A nanobody against a Chloroflexota cupin

The surface that this nanobody covered was a patch of glycine-rich loops and short stretches of strand on a cupin domain-containing protein from Chloroflexota. It offered exposed backbone, some hydrophobic side chains and a few polar ones. Every structure and binding effect described here, however plausible, was computed and never measured.

The target sequence: MLLRKLRQDMAFGGVAMFICHYTEVPAEKIEGISGVTVRWLIGKKEGAPNFSFRIFEMEPGAVIPLHNHDWEHEVFVLAGQGTVKVADEEALVKEGDFIFIPPGVEHQFINGGDEVFRFICIIPLKGDTRP

The starting nanobody, our initial parent sequence: QVQLVESGGGLVQAGGSLRLSCAASRSDFTILYFGWYRQAPGKQRELVADILISGSTYYADSVKGRFTIARDNAKNTAYLQMNSLKPEDTAVYYCNAIVRRGGATELWGQGTQVTVSS

Backbone model:
């Protein structure tokens, strides 16, 4: 994978702009969840101070299990369609839809379609529990 | 309505084998996902193995090399072949499926007991 970036040695550790097509960032499998990958585009490793910017891809039939946590999700659907469950509400979402999931609210994603379900997911850095 | 029926559980000696089956009650639906979960007394339900319509599979580390999941799409049935069974595999095994019916519907079976004696 190649990242196009402008970087200089900086006395105070500045971060240069970089540009990369999301497909050049490796898709990572999620332990215990079949048919789901995540690409960590911008976050801690890239020097972003506030948010983690990720792309999820779900194969047909894949499930991100029902869960909750103390941070929010901001979601934008890039391709395909999926079923989103938030608290007791359930909705079919498709390309171009956006979704807000409040902190502490149970949620689940299911791809009941026959194409990949791809979406952007933004979380605060406190939700990024990677070492 | 589509129902999942598990079968093939029972009592087996350590080192033995069992084959679980999970059959959907109808063949006119697409089953996108089959999963086998298990729950031992006093423990949380855990994913054992699953298989997507693509043929992609996952196995928990505790069963890799011993268990094999397969599906027969013509019969809307999944199988879990369990070899080299250990007492710690003792649990109720549940079938899980994602069925396409316009949207997606998650289904669970009633469970089948597997008991492995030492």
């Amino acid at each position: 994978m190649l990242l196009r970036k402008l970087r200089q040695d900086m006395a105070f550790g500045g971060v240069a702009m970089f540009i990369c097509h999301y497909t050049e960032v490796p898709a990572e499998k999620i332990e215990g969840i079949s048919g789901v990958t995540v690409r960590w585009l911008i976050g801690k490793k890239e020097g972003a101070p506030n948010f983690s910017f990720r792309i999820f891809e779900m194969e047909p039939g894949a499930v991100i299990p029902l869960h909750n946590h103390d941070w929010e999700h901001e979601v934008f659907v890039l391709a395909g369609q999926g079923t989103v469950k938030v608290a007791d509400e359930e909705a079919l979402v498709k390309e171009g839809d956006f979704i807000f999931i409040p902190p502490g609210v149970e949620h689940q994603f299911i791809n009941g379609g026959d194409e990949v379900f791809r979406f952007i997911c933004i979380i605060p850095l406190k939700g990024d529990t990677r070492p | 309505q589509v129902q999942l029926v598990e079968s093939g559980g029972g009592l087996v000696q350590a080192g033995g084998s069992l084959r679980l089956s999970c059959a959907a009650s109808r063949s006119d639906f697409t089953i996108l996902y089959f999963g086998w979960y298990r729950q031992a007394p006093g423990k949380q339900r855990e994913l054992v193995a699953d298989i997507l319509i693509s043929g992609s599979t996952y196995y928990a580390d505790s069963v890799k090399g011993r268990f094999t999941i397969a599906r027969d799409n013509a019969k809307n049935t999944a199988y879990l072949q369990m070899n080299s069974l250990k007492p710690e595999d003792t649990a109720v095994y549940y079938c899980n499926a994602i069925v396409r019916r316009g949207g997606a519907t998650e289904l669970w079976g009633q469970g089948t007991q597997v008991t492995v004696s030492s």

Residues were numbered sequentially along each chain, without an antibody numbering scheme. Every mutation was in the binder, and each mutant was compared with the parent sequence, the best design up to that point.

1. We began with Asp50→Glu, Leu52→Phe and Ser56→Gly in CDR2. Asp50 had hydrogen-bonded to the target's Ser34, Leu52 had rested against Ser34, Glu59 and Gly61, and Ser56 had grazed Glu59. The mutant was predicted to weaken binding and was dropped. It had no reliable pose from which to read contacts, but longer or bulkier side chains may have crowded Ser34.

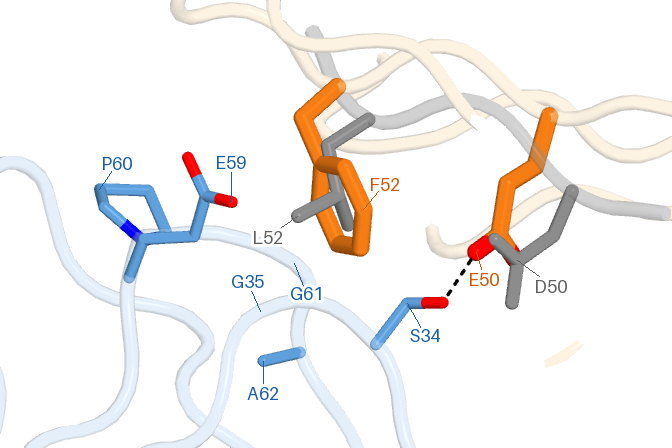
Leu52→Phe and Asp50→Glu are shown near target Ser34, Glu59 and Gly61, with old side chains gray, new ones orange and target residues blue. Only one of the repeated predictions is pictured each time, with dashes for its possible hydrogen bonds; the text counts only contacts that most of the models share.

2. This mutant combined Asp50→Asn, Tyr58→Ile and Ile98→Val. Besides Asp50's bond to Ser34, the parent had Tyr58 against target Gly32, and Ile98 against Val63 and Ile110. The modelled interface deteriorated, and the parent stayed. The placement was uncertain; perhaps neutral asparagine accepted the hydrogen bond less well, or valine reached less hydrophobic surface.

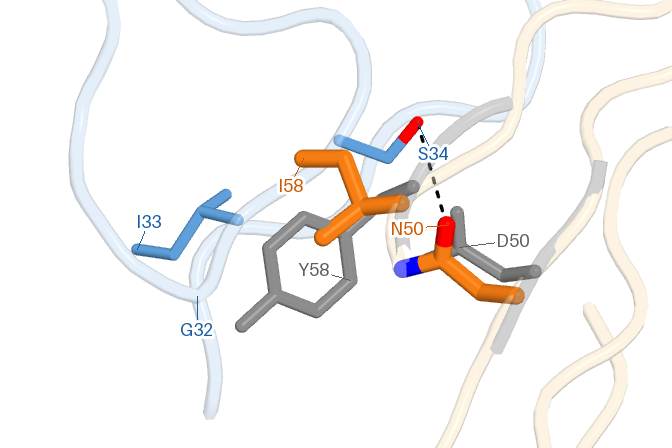
Tyr58→Ile and Asp50→Asn appear beside target Gly32, Ile33 and Ser34.

3. Next came Tyr33→Phe, Arg100→Leu and Ala104→Pro. On the target, Tyr33 had touched Gly61, Arg100 had hydrogen-bonded to the Gly113 backbone, and Ala104 had met Ile110. By the model, this mutant was far less likely to bind, and it was discarded without a dependable pose. Leucine's side chain could not donate a hydrogen bond, and proline may have distorted CDR3.

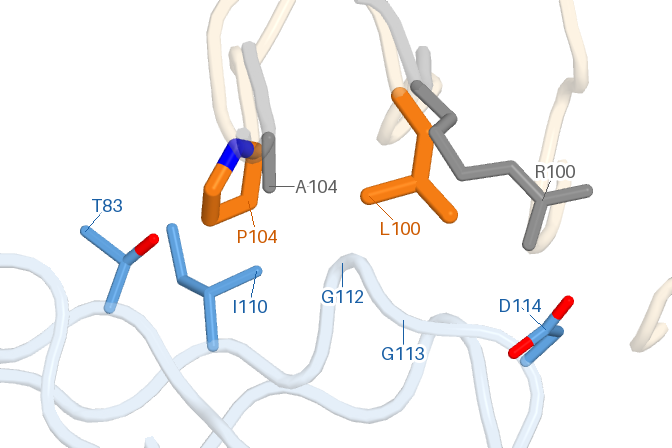
Ala104→Pro and Arg100→Leu are overlaid on the parent's pose near target Ile110, Gly113 and Asp114.

4. Ile53→Tyr, Ser54→Asn and Arg100→Trp changed a marginal contact with target Pro60 and the hydrogen bonds to Glu59 and Gly113, respectively. Predicted binding weakened sharply, so the parent stood. No clear pose emerged. A rigid, neutral ring was plausibly a poor substitute for arginine's flexible, charged chain.

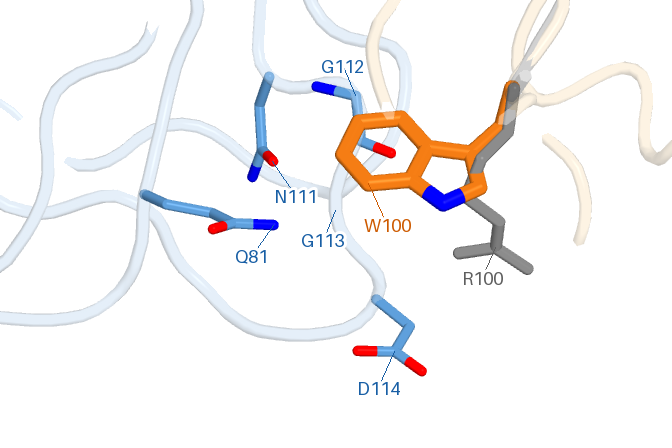
Arg100→Trp is superimposed on the parent's pose beside target Gly112, Gly113 and Asp114.

5. We turned to Leu32→Ile, Asp50→Tyr and Glu106→Asp. Leu32 had nestled against the target's Pro60, Gly61 and Gly112, Asp50 had bonded to Ser34, and Glu106 had brushed Gln108. The modelled interface deteriorated severely, and none of these was kept. With the pose unresolved, I could only suspect that tyrosine was too large or that isoleucine branched too near the backbone.

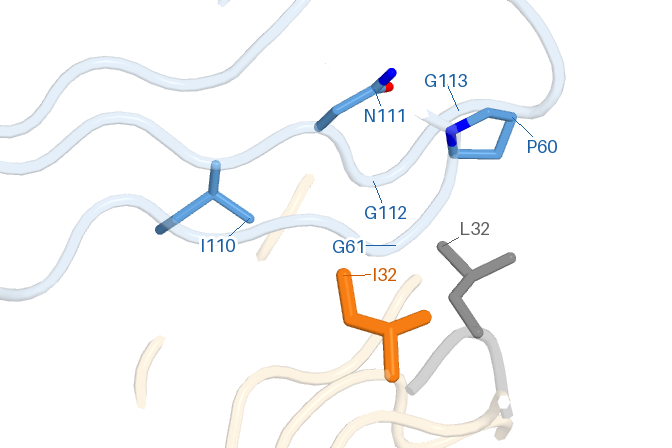
Leu32→Ile is shown among target Pro60, Gly61 and Gly112.

6. Leu52→Ile, Tyr58→Val and Gly103→Trp altered the residues lying against the target's Ser34 and Gly32 and one that just reached Gly112. This combination was predicted to weaken binding greatly and was set aside. It could not be placed with confidence. Isoleucine may have fitted differently from leucine, while tryptophan may have cost CDR3 a useful bend.

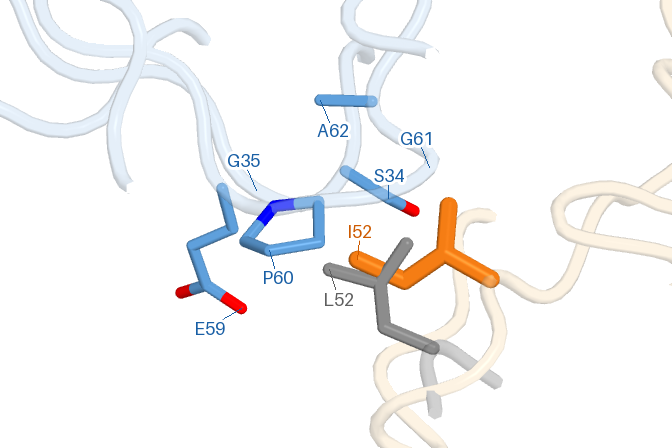
Leu52→Ile appears with target Ser34, Glu59 and Gly61.

7. With Ser56→Asn, Arg100→His and Ala104→Tyr, the positions in play had skimmed target Glu59, bonded to Gly113 and touched Ile110. The model made binding much less likely, and the parent remained. Again there was no trustworthy pose. Histidine, shorter than arginine and mostly neutral, probably could not fill its role, though tyrosine's bulk may also have mattered.

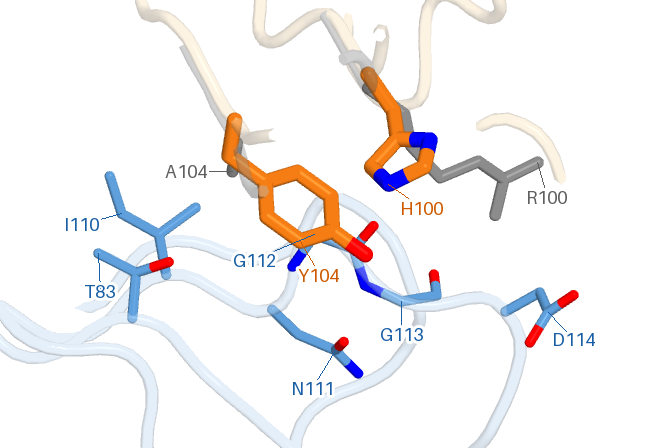
Ala104→Tyr and Arg100→His are laid onto the parent's pose near target Ile110, Gly112 and Gly113.

8. The mutations here were Ile53→Val, Tyr58→Asn and Ile98→Leu. Ile53 had hardly touched target Pro60, Tyr58 had covered Gly32, and Ile98 had leaned on Val63 and Ile110. Binding was predicted to weaken, and the mutant was not retained. Its contacts could not be established. Reshaping position 98 may have disturbed hydrophobic packing, but no mutation could be singled out.

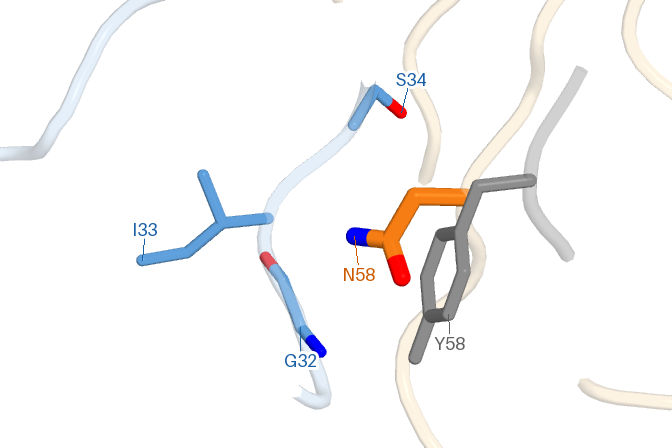
Tyr58→Asn is drawn beside target Gly32, Ile33 and Ser34.

9. Leu32→Ile was then paired with Ser54→Leu and Gly103→Leu. Leu32 had spanned target Pro60, Gly61 and Gly112, Ser54 had bonded to Glu59, and Gly103 had lain at the edge of Gly112. The mutant was less likely to bind, by the model, and was dropped. Its pose was doubtful, but leucine had no hydroxyl to offer Glu59, a likely cost.

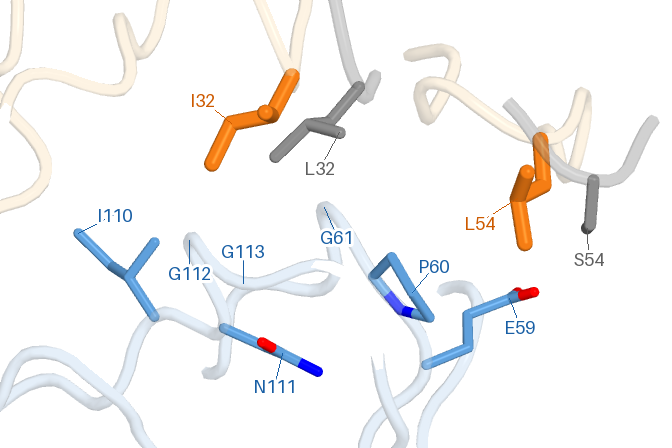
Leu32→Ile and Ser54→Leu are shown with target Glu59, Pro60, Gly61 and Gly112.

10. Tyr33→Asn, Ile53→Leu and Ser54→Thr replaced residues that had touched target Gly61, grazed Pro60 and bonded to Glu59. Predicted binding was essentially unchanged, so the parent stayed. Asn33 still touched Gly61 and added a hydrogen bond to its backbone, Thr54 kept the Glu59 bond, and Leu53 made no lasting contact. Binder Tyr58 gained Ser34 while Leu52 lost Gly61. Gains and losses apparently cancelled, with threonine's hydroxyl standing in for serine's.

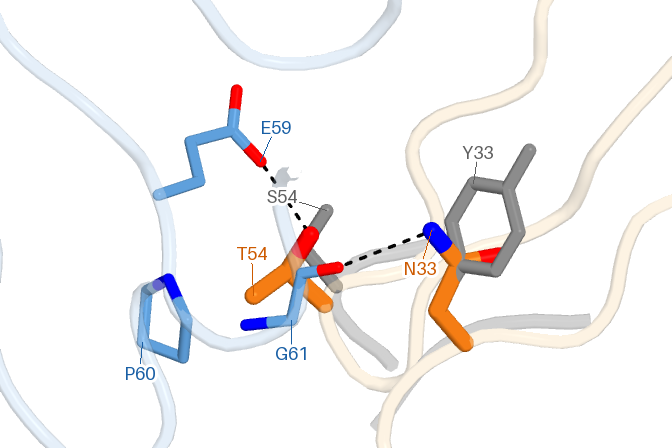
Tyr33→Asn and Ser54→Thr appear next to target Glu59, Pro60 and Gly61.

11. This mutant carried Leu52→Gln, Arg100→Tyr and Glu106→Asn. The old residues had met target Ser34, Glu59 and Gly61, bonded to Gly113, and brushed Gln108, respectively. A large deterioration of the modelled interface ruled it out, and no pose was convincing. Losing leucine's hydrophobic fit or arginine's charge could each have contributed.

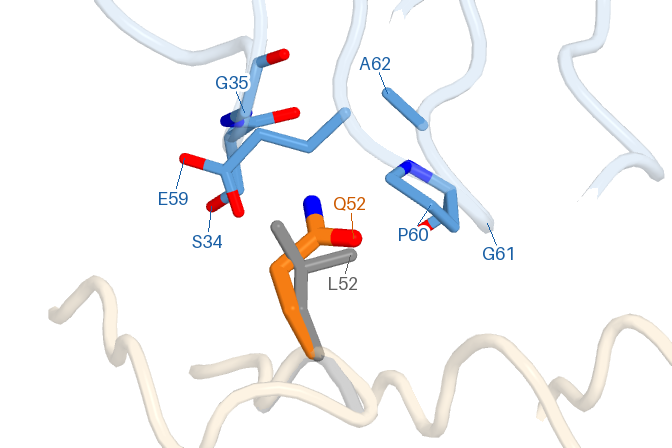
Leu52→Gln is overlaid on the parent's pose near target Ser34, Glu59 and Gly61.

12. Then came Tyr33→Arg, Arg100→Lys and Glu106→Tyr. Tyr33 had rested on target Gly61, Arg100 had bonded to the Gly113 backbone, and Glu106 had only skirted Gln108. The mutant was predicted to strengthen binding greatly and became the parent sequence. Arg33 still lay on Gly61, Lys100 formed a salt bridge with Asp114, and Tyr106 hydrogen-bonded to Gln108 while covering Ile110. Binder Ala104 also gained packing and a backbone hydrogen bond with Thr83. Extra positive charge probably suited this acidic patch, and the ring suited Ile110, though their shares could not be separated.

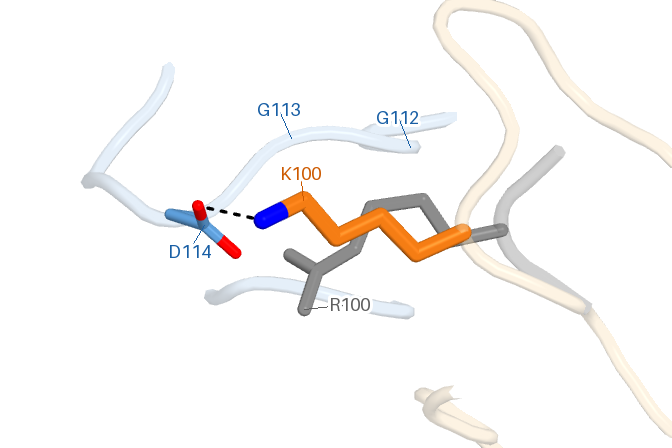
Arg100→Lys is shown beside target Gly112, Gly113 and Asp114.

13. On that parent we examined Arg33→Asp, Leu52→Val and Ile53→Asp. Arg33 had touched target Gly61, Leu52 had contacted Ser34, Glu59, Gly61 and Ala62, and Ile53 had grazed Pro60. Binding became far less likely in the model, and the parent was kept. No firm pose was found. The added carboxylates may have been repelled by Glu59, and valine may have left a gap.

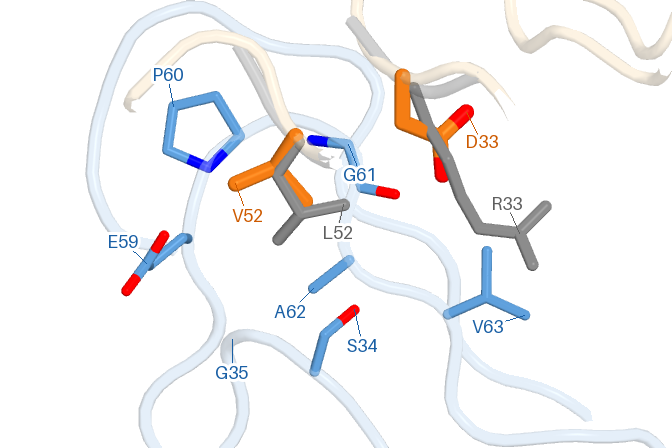
Leu52→Val and Arg33→Asp are superimposed on the parent's pose near target Ser34, Glu59, Gly61 and Val63.

14. Thr30→Arg, Tyr58→Asn and Val99→Ala followed. Neither Thr30 nor Val99 had a persistent target contact, while Tyr58 had lain on Gly32. The modelled interface improved, and this mutant became the parent. Arg30 formed a salt bridge with Asp114, Asn58 packed against Gly32 and Ser34 with backbone-mediated hydrogen bonds to both, and Ala99 stayed clear. In the binder, Arg33 gained Val63 and Ile98 gained Gly61; Lys100 gained Gly113 but lost its salt bridge, and Ala104 left Thr83. A small amide plausibly suited the exposed loop backbone. Yet mutant 8 had also carried Tyr58→Asn, so its value may have depended on the accompanying residues.

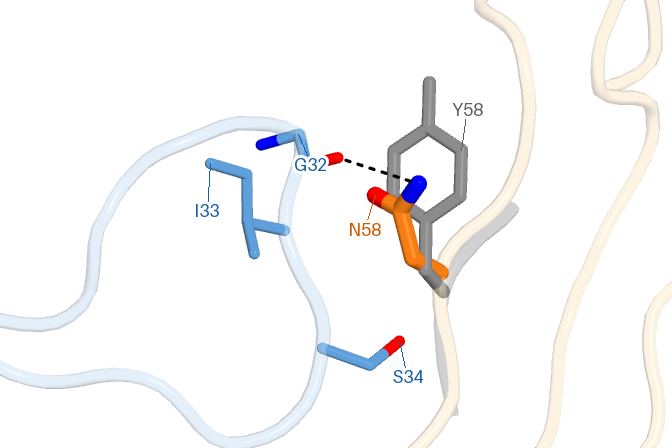
Tyr58→Asn appears against target Gly32, Ile33 and Ser34.

15. Arg30→Leu, Arg33→Lys and Leu52→Phe changed the salt bridge to target Asp114, the contact with Gly61 and Val63, and the packing around Ser34 and Ala62. Predicted binding fell steeply, and the parent stood. The pose was unreliable, but leucine could not pair with Asp114, and phenylalanine may again have been too bulky.

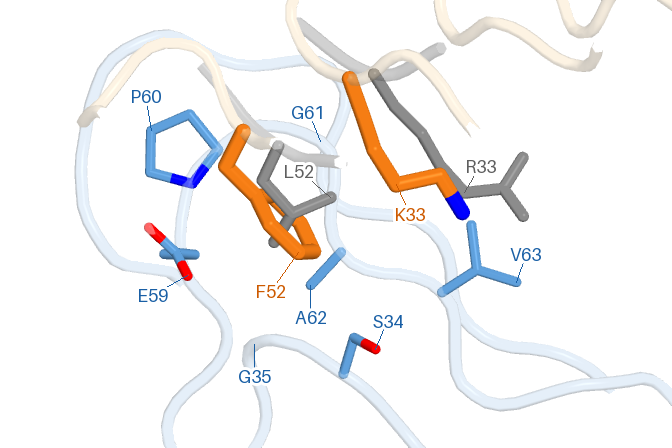
Leu52→Phe and Arg33→Lys are drawn with target Ser34, Glu59, Gly61 and Val63.

The best design overall was mutant 14, carrying Thr30→Arg, Tyr33→Arg, Tyr58→Asn, Val99→Ala, Arg100→Lys and Glu106→Tyr. Its interface was modelled with confidence, and it was predicted to bind far better than the starting nanobody.

The final sequence: QVQLVESGGGLVQAGGSLRLSCAASRSDFRILRFGWYRQAPGKQRELVADILISGSTNYADSVKGRFTIARDNAKNTAYLQMNSLKPEDTAVYYCNAIAKRGGATYLWGQGTQVTVSS

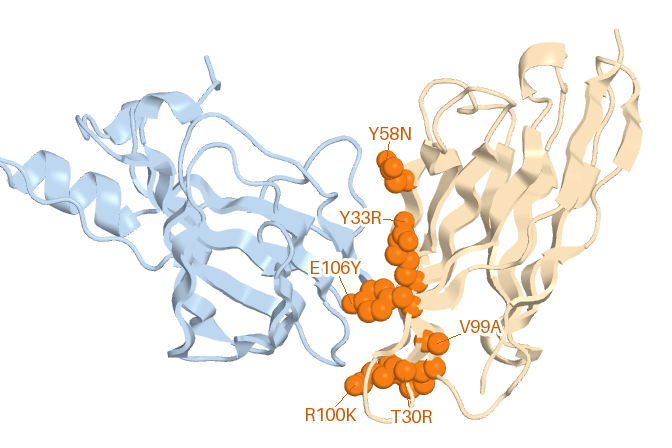
The whole final complex is shown with the target pale blue, the binder pale orange and side chains differing from the start as orange spheres.

What did this target want? The predictions favored positive side chains at binder positions 30 and 100, near the target's Asp114, and arginine at 33, across Gly61 and Val63. They favored a hydrophobic core of binder Leu32, Leu52 and Ile98 around target Gly61, with Tyr106 on Ile110. Small polar side chains supplied the hydrogen bonds: binder Asp50 to Ser34, Ser54 and Ser56 to Glu59, and Asn58 to the Gly32 backbone. Threonine appeared tolerable at 54.

The predictions disfavored mutants that replaced Leu32, Asp50, Leu52 or Ile98, removed the charge at 100 or the hydroxyl at 54, put acids at 33 and 53, or enlarged 103 or 104. Because mutations always came in groups, these remained inferences about combinations, with no single residue tested alone.